# Side-chain edits in a minibinder against Actinocatenispora cysteinyl-tRNA synthetase

The target was cysteinyl-tRNA synthetase from Actinocatenispora.

Target sequence: MLTVIDDRSGAAMPVGEQPSRLVRLSVVPPSGGDAVRWQAVRVLLVADLARRVLEGLHGRQVRTTLVGSAEALAPAGDRLRALWIVPPDEVRAAPAGAELVVAAADPRQPGGIDLRGGVIGAGRPVLAVAPVADLDVDGADPTAVRLALLSRPRRETVAEVRLAAADRRLARWRAEVALAARQPSAPIPAPVLARIRDACDDDLDAVTLLRALDDLDGAVPAGARLETLLYVDRILALDLARGLTAG

Starting binder: MRVRAFQGTAEEYAAQREVIADLRALAPDPRVRVRIHEEPDGRPTVEVEVPDAPERLRRRYGSPSSSPPPLTDDEFEAFVDDLAAELAER

Computed backbone of the complex, before any changes:
């Protein structure tokens, strides 16, 4: 079961305990409203990660509500699509009925979180996403930008990103997928799958999840490395299958 | 739609090598999600998700259970063929 740390209280809280399969997420980009600002993109990225964990790991149906204005989001649409961020299912003024809220950290706001004046019940976890500096990503592979942002804990301010290092890491994983695809598929080993599940279920710990991919080596058969990389890519959305030209 | 396409022994998994390869060849299509893993007891398991599957596939292969029984060998091969045909249609 997905468990997150509520950034208001510091308490660990489960997500999706209800017997229904529908899980409601609310996404609250920073107010004062330039949706192309990198903190807004990062808020949406963290919500996208939570959605992919709930859908891909736990088989839940997820409905994502953007709190704010569709008009404010529209200028970022091409960027969000390039970053493989699934658009919200609806837009509302306030995050009513959400089981999980993903919002911007803002020290100028009460409690350090910008909820746009919304009231969230004490039993509903709120994730606070730290600021991102104005990034120069001209000419960069959007999946390298996605990886670089996911490589930082959500509570850490991102002052810069190391895109060349992200590109090399992606190239290595994509080459491994392409090479391993020439071998028969083999099952993900149970301990490897458990490590993946535990990282996802522990406060959306993408940093530990990325380390699990780095730790795949020759002790894991090529077909199992393939299945591992393809499975984790459903959650991280790094386009690791890009190197496959023929099946 | 979520389908447990295969679950069995390592020998049974090896015997399904060609059907599994056909299934994996569909996985570049983003409408299909395939997971091939060991259960904690070591059993190979093949899970397939098709979130926007048409109703005819959902009725034939889908299950409301969170832990459905696996398809039979014949059903597994038929499922892969039907899925391939569906993905080829636009």
């Amino acid at each position: 079961m997905l468990t997150v740390i509520d950034d208001r209280s510091g308490a660990a809280m489960p997500v999706g305990e209800q017997p229904s399969r529908l899980v409601r997420l609310s996404v609250v980009p920073p107010s004062g409203g330039d949706a192309v600002r990198w903190q807004a993109v990062r808020v949406l990225l963290v919500a996208d990660l939570a959605r992919r964990v709930l859908e891909g790991l736990h088989g839940r149906q997820v409905r994502t509500t953007l709190v704010g204005s569709a008009e404010a989001l529209a200028p970022a649409g091409d960027r969000l699509r390039a970053l493989w961020i699934v658009p919200p299912d609806e837009v509302r003024a306030a995050p009513a009925g959400a089981e999980l809220v993903v919002a911007a950290a803002d020290p100028r706001q009460p409690g350090g979180i910008d909820l746009r004046g919304g009231v969230i019940g004490a039993g509903r976890p709120v994730l606070a996403v730290a600021p991102v500096a104005d990034l120069d990503v001209d000419g960069a592979d959007p999946t390298a930008v996605r990886l670089a942002l996911l490589s930082r804990p959500r509570r850490e301010t991102v002052a810069e990103v190391r895109l060349a290092a992200a590109d090399r890491r992606l190239a290595r994983w994509r080459a491994e997928v392409a090479l391993a695809a020439r071998q028969p598929s083999a099952p993900i080993p149970a301990p490897v799958l458990a490590r993946i599940r535990d990282a996802c279920d522990d406060d959306l710990d993408a940093v530990t999840l990325l380390r699990a991919l780095d730790d795949l080596d020759g002790a894991v058969p090529a077909g199992a490395r393939l299945e591992t990389l393809l499975y984790v890519d459903r959650i991280l959305a790094l386009d690791l299958a890009r190197g496959l030209t023929a099946g | 739609m979520r389908v447990r396409a295969f679950q069995g022994t390592a020998e049974e998994y090896a015997a399904q090598r060609e059907v599994i390869a056909d299934l994996r060849a569909l996985a570049p299509d983003p409408r299909v999600r395939v997971r091939i893993h060991e259960e904690p007891d070591g059993r190979p398991t093949v899970e397939v998700e098709v979130p926007d599957a048409p109703e005819r596939l959902r009725r034939r292969y889908g299950s409301p259970s969170s832990s459905p029984p696996p398809l039979t060998d014949d059903e597994f091969e038929a499922f892969v063929d039907d899925l391939a045909a569906e993905l080829a249609e636009r």

Nothing here was measured in the lab; all structures and binding effects were predicted by computation.

## 1. I36W

Ile36, on the binder's second strand, rested against the target's Pro187 and Glu227 and made a backbone-to-backbone hydrogen bond with its Ile188. Replacing it with tryptophan was computed to be strongly unfavorable, so the starting design remained the parent. The candidate could not be placed reliably on the target, possibly because the indole was too large for a site so close to the paired backbones.

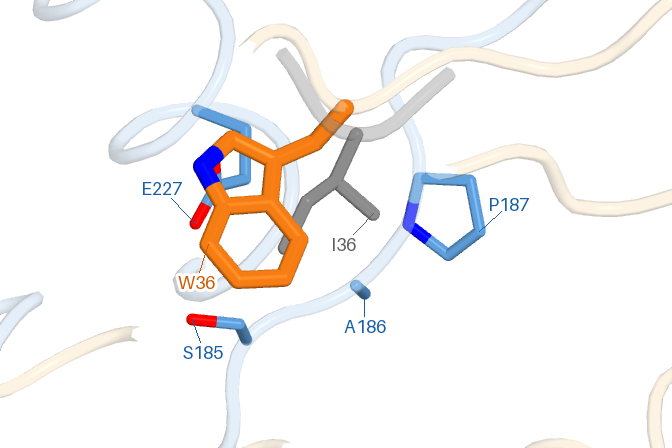
I36W overlaid on the parent's pose, with the old side chain in gray, the new one in orange, and target residues Ser185, Ala186, Pro187 and Glu227 in blue. The close-ups each come from a single predicted structure, whose polar contacts are dashed; only those that persist from model to model count as bonds in the text.

## 2. R24L

From the binder's first helix, Arg24 formed a salt bridge with the target's Glu227 and lay against its Leu230. With leucine there, predicted binding was much weaker. No trustworthy binding mode emerged. Leucine offered a nonpolar surface but no charge to pair with the glutamate, which was probably the main cost.

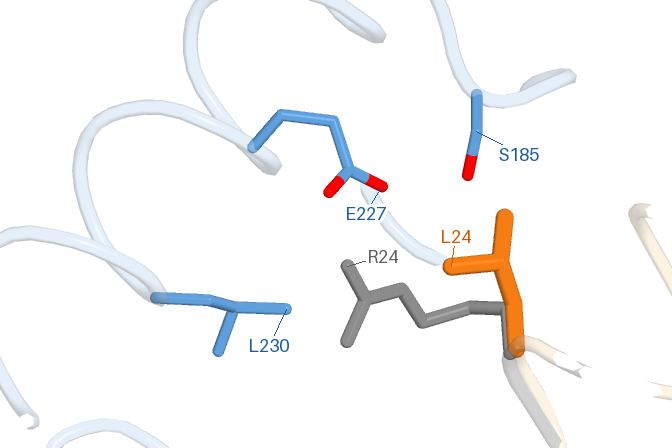
R24L superimposed on the parent's pose, near target residues Ser185, Glu227 and Leu230.

## 3. I36H

Histidine took the place of the isoleucine that touched the target's Pro187 and Glu227. The edit was computed to be unfavorable. His36 kept the backbone bond to Ile188 and the contact with Glu227 but lost Pro187, and the binder's Tyr13 lost its hydrogen bond to the target's Ser185. New contacts, from binder Arg24 to Ser185 and binder Glu38 to Pro187, did not compensate. A polar ring apparently fitted beside the proline less well than a branched hydrocarbon.

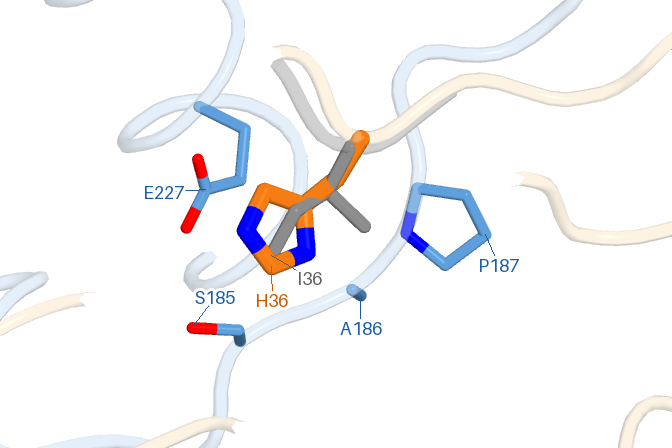
I36H with the target's Ser185, Ala186, Pro187 and Glu227.

## 4. Y13V

Tyr13, in the binder's first helix, hydrogen-bonded to the backbone of the target's Ser185 and leaned on both that residue and Pro187. Predicted binding became far weaker with valine, and the complex could not be modelled with confidence. Short and lacking a hydroxyl, valine probably could neither cover this target loop nor bond to it.

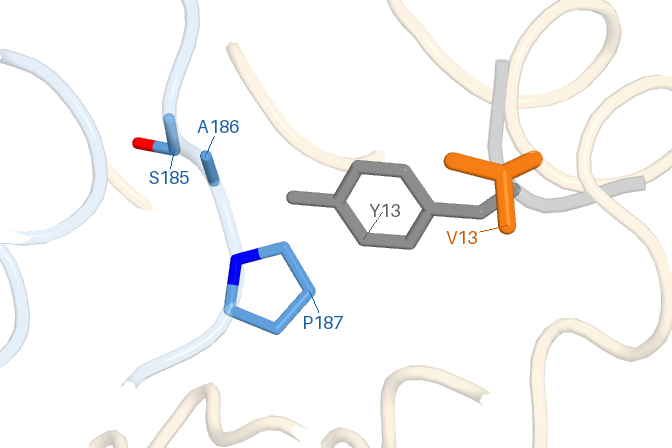
Y13V placed on the parent's pose beside target residues Ser185, Ala186 and Pro187.

## 5. E38P

The binder's Glu38 paired its backbone with that of the target's Ile188, touched Pro189 and Ala190, and hydrogen-bonded to the Ala190 backbone. Proline at this strand position gave weaker predicted binding. The binder adopted a different pose, in which Pro38 had no consistent contact with the target. With no amide hydrogen and a restricted backbone, proline likely disrupted the pairing.

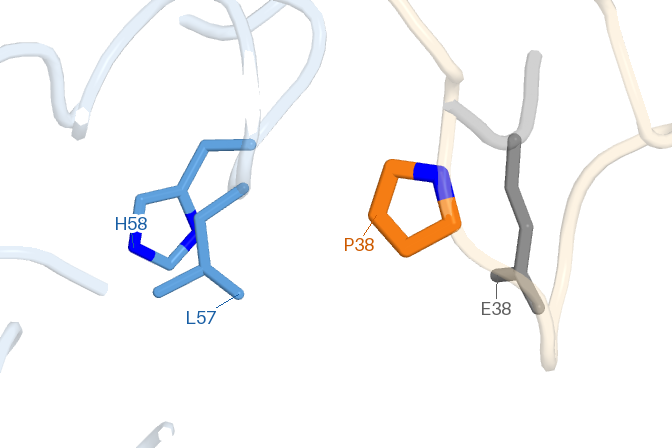
E38P with the parent laid onto the candidate's pose, showing target residues Leu57 and His58.

## 6. I36A

This candidate trimmed the binder's Ile36, which sat against the target's Pro187 and Glu227, to alanine. Predicted binding was weaker than the parent's. As with histidine, the Ile188 backbone bond and the Glu227 contact survived, while this position's contact with Pro187 and the bond from binder Tyr13 to target Ser185 disappeared. Binder Glu38 again picked up Pro187. The shared pattern suggested that isoleucine helped seat the loop against Tyr13.

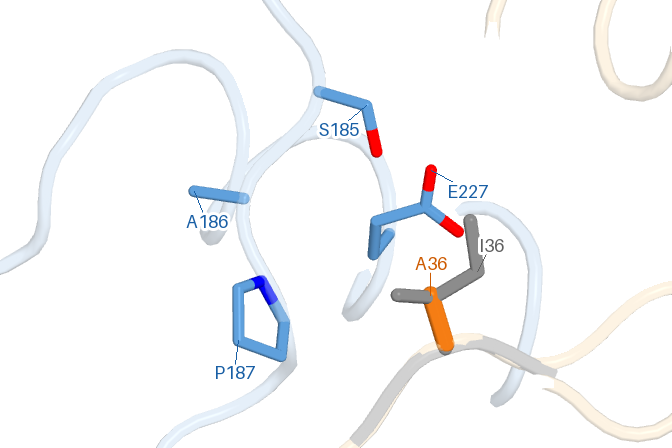
I36A next to Ser185, Ala186, Pro187 and Glu227 of the target.

## 7. E38R

Arginine reversed the charge of the binder's Glu38, which had gripped the target loop from Ile188 to Ala190. This was computed to be highly unfavorable. There was no dependable pose to inspect, but a plausible reason was that glutamate could accept a hydrogen bond from a backbone amide, whereas the arginine side chain could only donate.

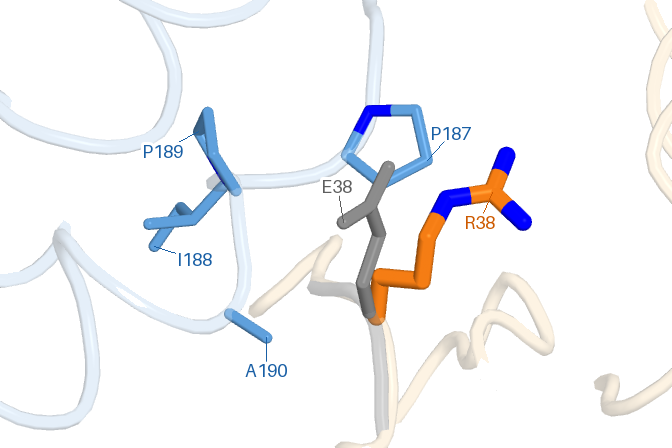
E38R overlaid on the parent's pose, along target residues Pro187 to Ala190.

## 8. H37M

His37, on the binder's second strand, contacted the target's Ile188 and Leu193. Changing it to methionine strengthened predicted binding, and this candidate became the parent. Met37 touched the same residues, and a flexible, nonpolar side chain probably suited them better than an imidazole. Nearby, binder Arg35 was no longer close to the target's like-charged Arg197, which may also have helped, although it gave up a hydrogen bond to target Tyr231.

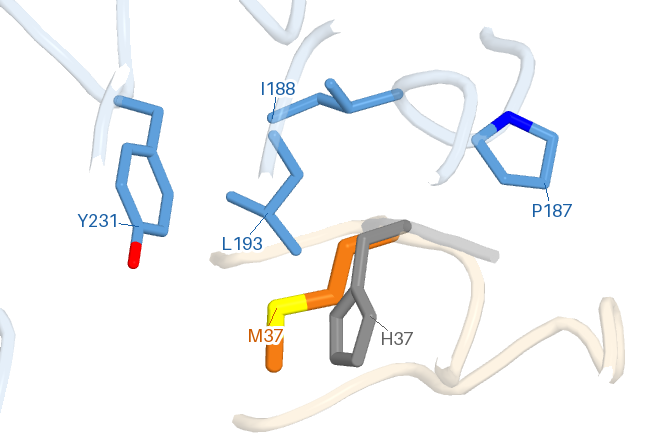
H37M among target residues Pro187, Ile188, Leu193 and Tyr231.

## 9. R35L

In the new parent, binder Arg35 lay against the target's Tyr231, hydrogen-bonded to its Gly56 backbone and sat near its Arg234. Leucine here was computed to be strongly favorable, and the edit was carried forward with H37M. Leu35 kept the Tyr231 contact, while the backbone of binder Val34 gained a hydrogen bond to Arg234. Removing a positive charge beside that arginine likely relieved repulsion, outweighing the lost bond to Gly56.

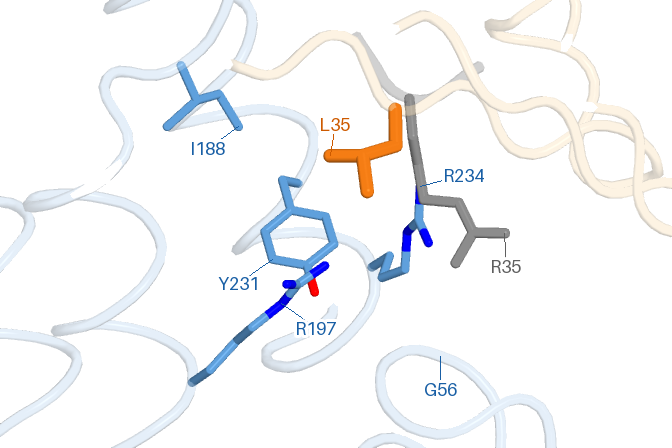
R35L with the target's Gly56, Ile188, Arg197, Tyr231 and Arg234.

## 10. P28L

Pro28, in the binder's first helix, touched the target's Thr245. Predicted binding was stronger with leucine, so the parent now carried P28L/R35L/H37M. Leu28 rested on the target's Leu244 instead, and a contact between binder Arg17 and target Pro184 dropped away. The gain plausibly came from hydrophobic contact between the leucines.

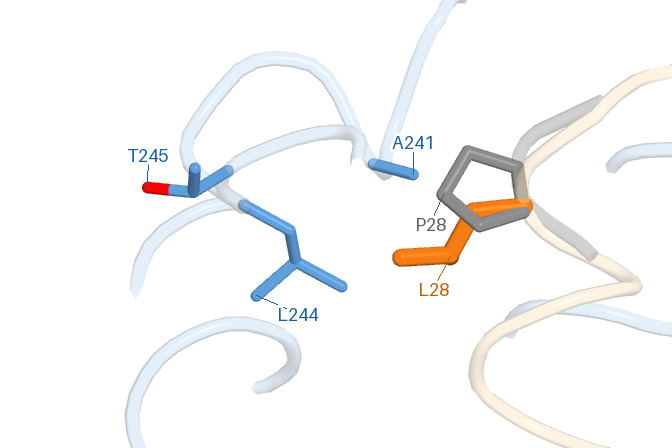
P28L near target residues Ala241, Leu244 and Thr245.

## 11. R24S

Serine replaced the binder's Arg24, which still formed a salt bridge with the target's Glu227 and touched its Leu230. The result was much weaker predicted binding. Ser24 hydrogen-bonded to Glu227 but did not reach Leu230, and the bond from binder Val34 to target Arg234 was lost. A small neutral donor seemed a poor substitute for a long, charged one.

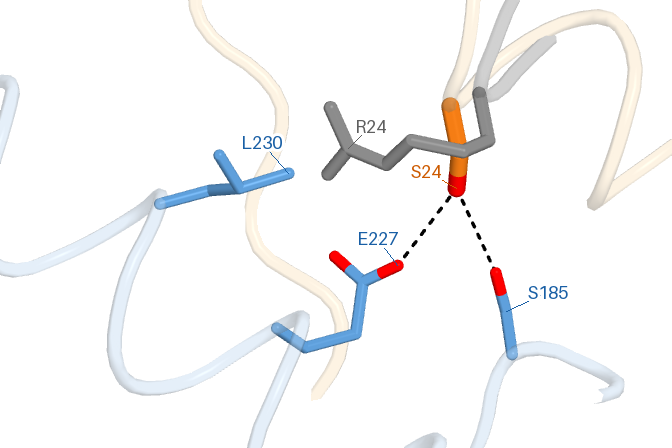
R24S beside the target's Ser185, Glu227 and Leu230.

## 12. M37L

The binder's Met37, which in this parent touched the target's Leu193, was changed to leucine. The swap was computed to be unfavorable, and methionine stayed. Leu37 still touched Leu193, so the local contacts did not explain the difference. The branched side chain may have nudged the strand, since binder Val34 lost its bond to target Arg234 and binder Arg33 came close to that same positive charge.

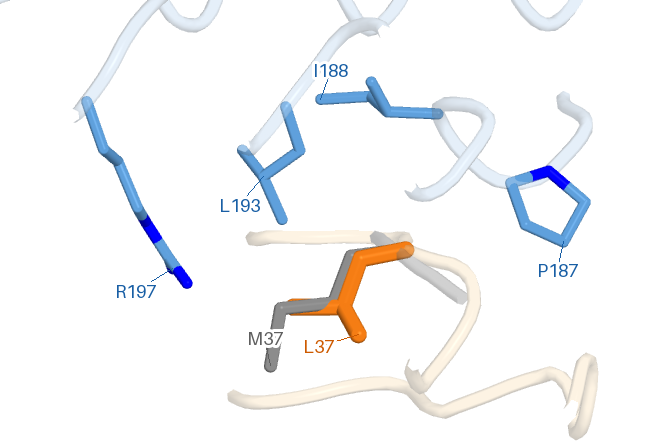
M37L with target residues Pro187, Ile188, Leu193 and Arg197.

## 13. R24M

This candidate put methionine in place of binder Arg24, the partner of the target's Glu227 and Leu230. Predicted binding was far weaker. Met24 only grazed the target's Ser185 and Glu227, and binder Leu28 came away from target Leu244. Length without charge was apparently not enough.

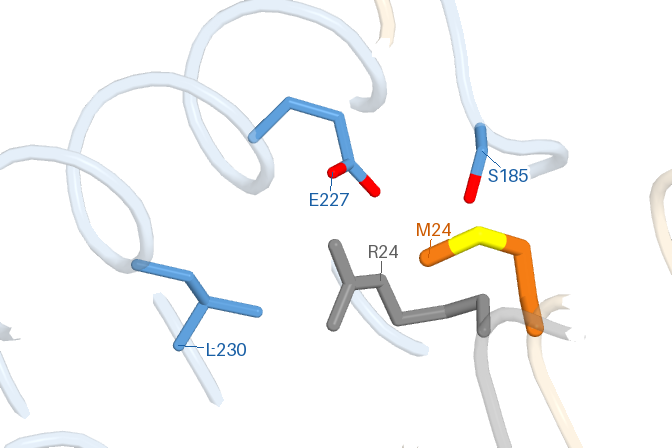
R24M shown with Ser185, Glu227 and Leu230 of the target.

## 14. I36R

Binder Ile36, backbone-paired with the target's Ile188 and in contact with its Pro187 and Glu227, became arginine. The edit was computed to be very unfavorable and left no credible bound arrangement. Although Glu227 offered an opposite charge, arginine, like tryptophan, was probably too big for the space.

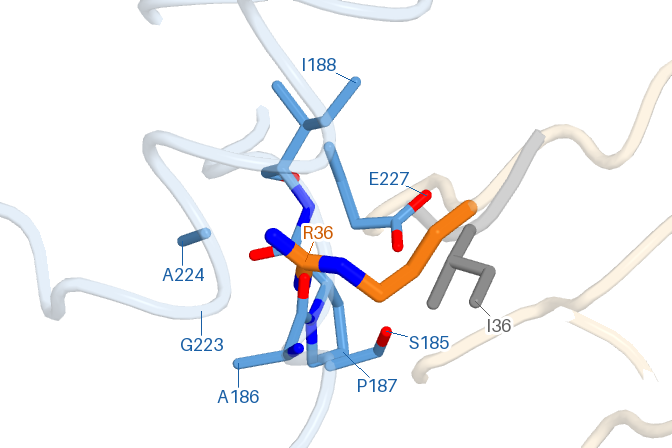
I36R laid onto the parent's pose, with target residues Ser185 to Ile188, Gly223, Ala224 and Glu227.

## 15. E38P

Proline was now introduced into the P28L/R35L/H37M parent, where Glu38 bonded to the target's Ile188 and Ala190 backbones and touched Pro189 and Ala190. Predicted binding weakened sharply. Pro38 still touched Ala190 but made neither hydrogen bond, which likely accounted for much of the drop. At the target's Arg234, the bond from binder Val34 vanished and the like-charged binder Arg33 drew near.

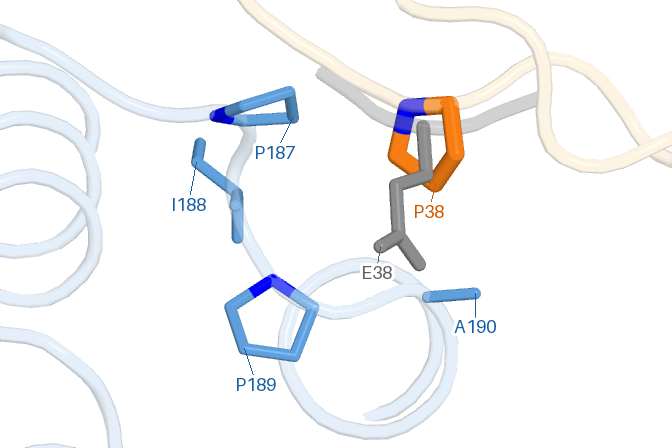
E38P alongside the target's Pro187, Ile188, Pro189 and Ala190.

## 16. R24H

Histidine was substituted for binder Arg24, with its salt bridge to target Glu227 and its contact with target Leu230. This was computed to be strongly unfavorable. His24 touched Glu227 and hydrogen-bonded to it, but the salt bridge and the Leu230 contact were gone. Shorter and mostly neutral, histidine presumably lacked both the reach and the charge.

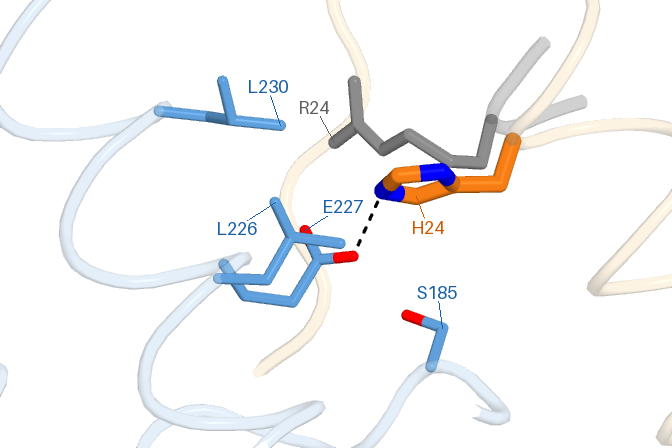
R24H near target residues Ser185, Leu226, Glu227 and Leu230.

## The best design and what the target favored

The best design overall was candidate 10, P28L/R35L/H37M. Its interface was modelled with confidence, and its predicted binding was much stronger than that of the starting design.

Final binder: MRVRAFQGTAEEYAAQREVIADLRALALDPRVRVLIMEEPDGRPTVEVEVPDAPERLRRRYGSPSSSPPPLTDDEFEAFVDDLAAELAER

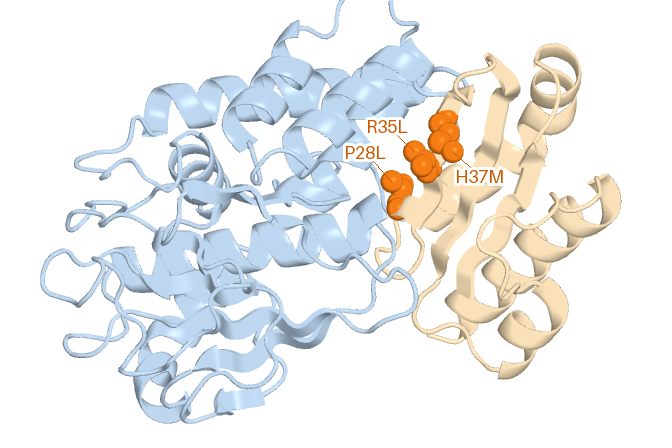
The whole final complex, with the target in pale blue, the binder in pale orange and the P28L/R35L/H37M side chains as orange spheres.

The predictions favored a binder strand running along the target's Pro187 to Ala190 loop, with binder positions 36 and 38 backbone-bonded to the target's Ile188. Position 36 did best with the compact, branched isoleucine, and position 38 with glutamate. From the binder's helix, Tyr13 supplied an aromatic ring and a hydrogen bond to the same loop, while Arg24 supplied a long, positive side chain that met the target's Glu227 and Leu230.

Around those anchors, the predictions favored nonpolar binder side chains: Leu28 against target Leu244, Leu35 against target Tyr231, and the flexible Met37, in preference to histidine or leucine, against target Leu193. They disfavored positive charge at binder position 35 beside the target's arginines, neutral residues at 24, valine at 13, proline or arginine at 38, and bulky, polar or very small side chains at 36.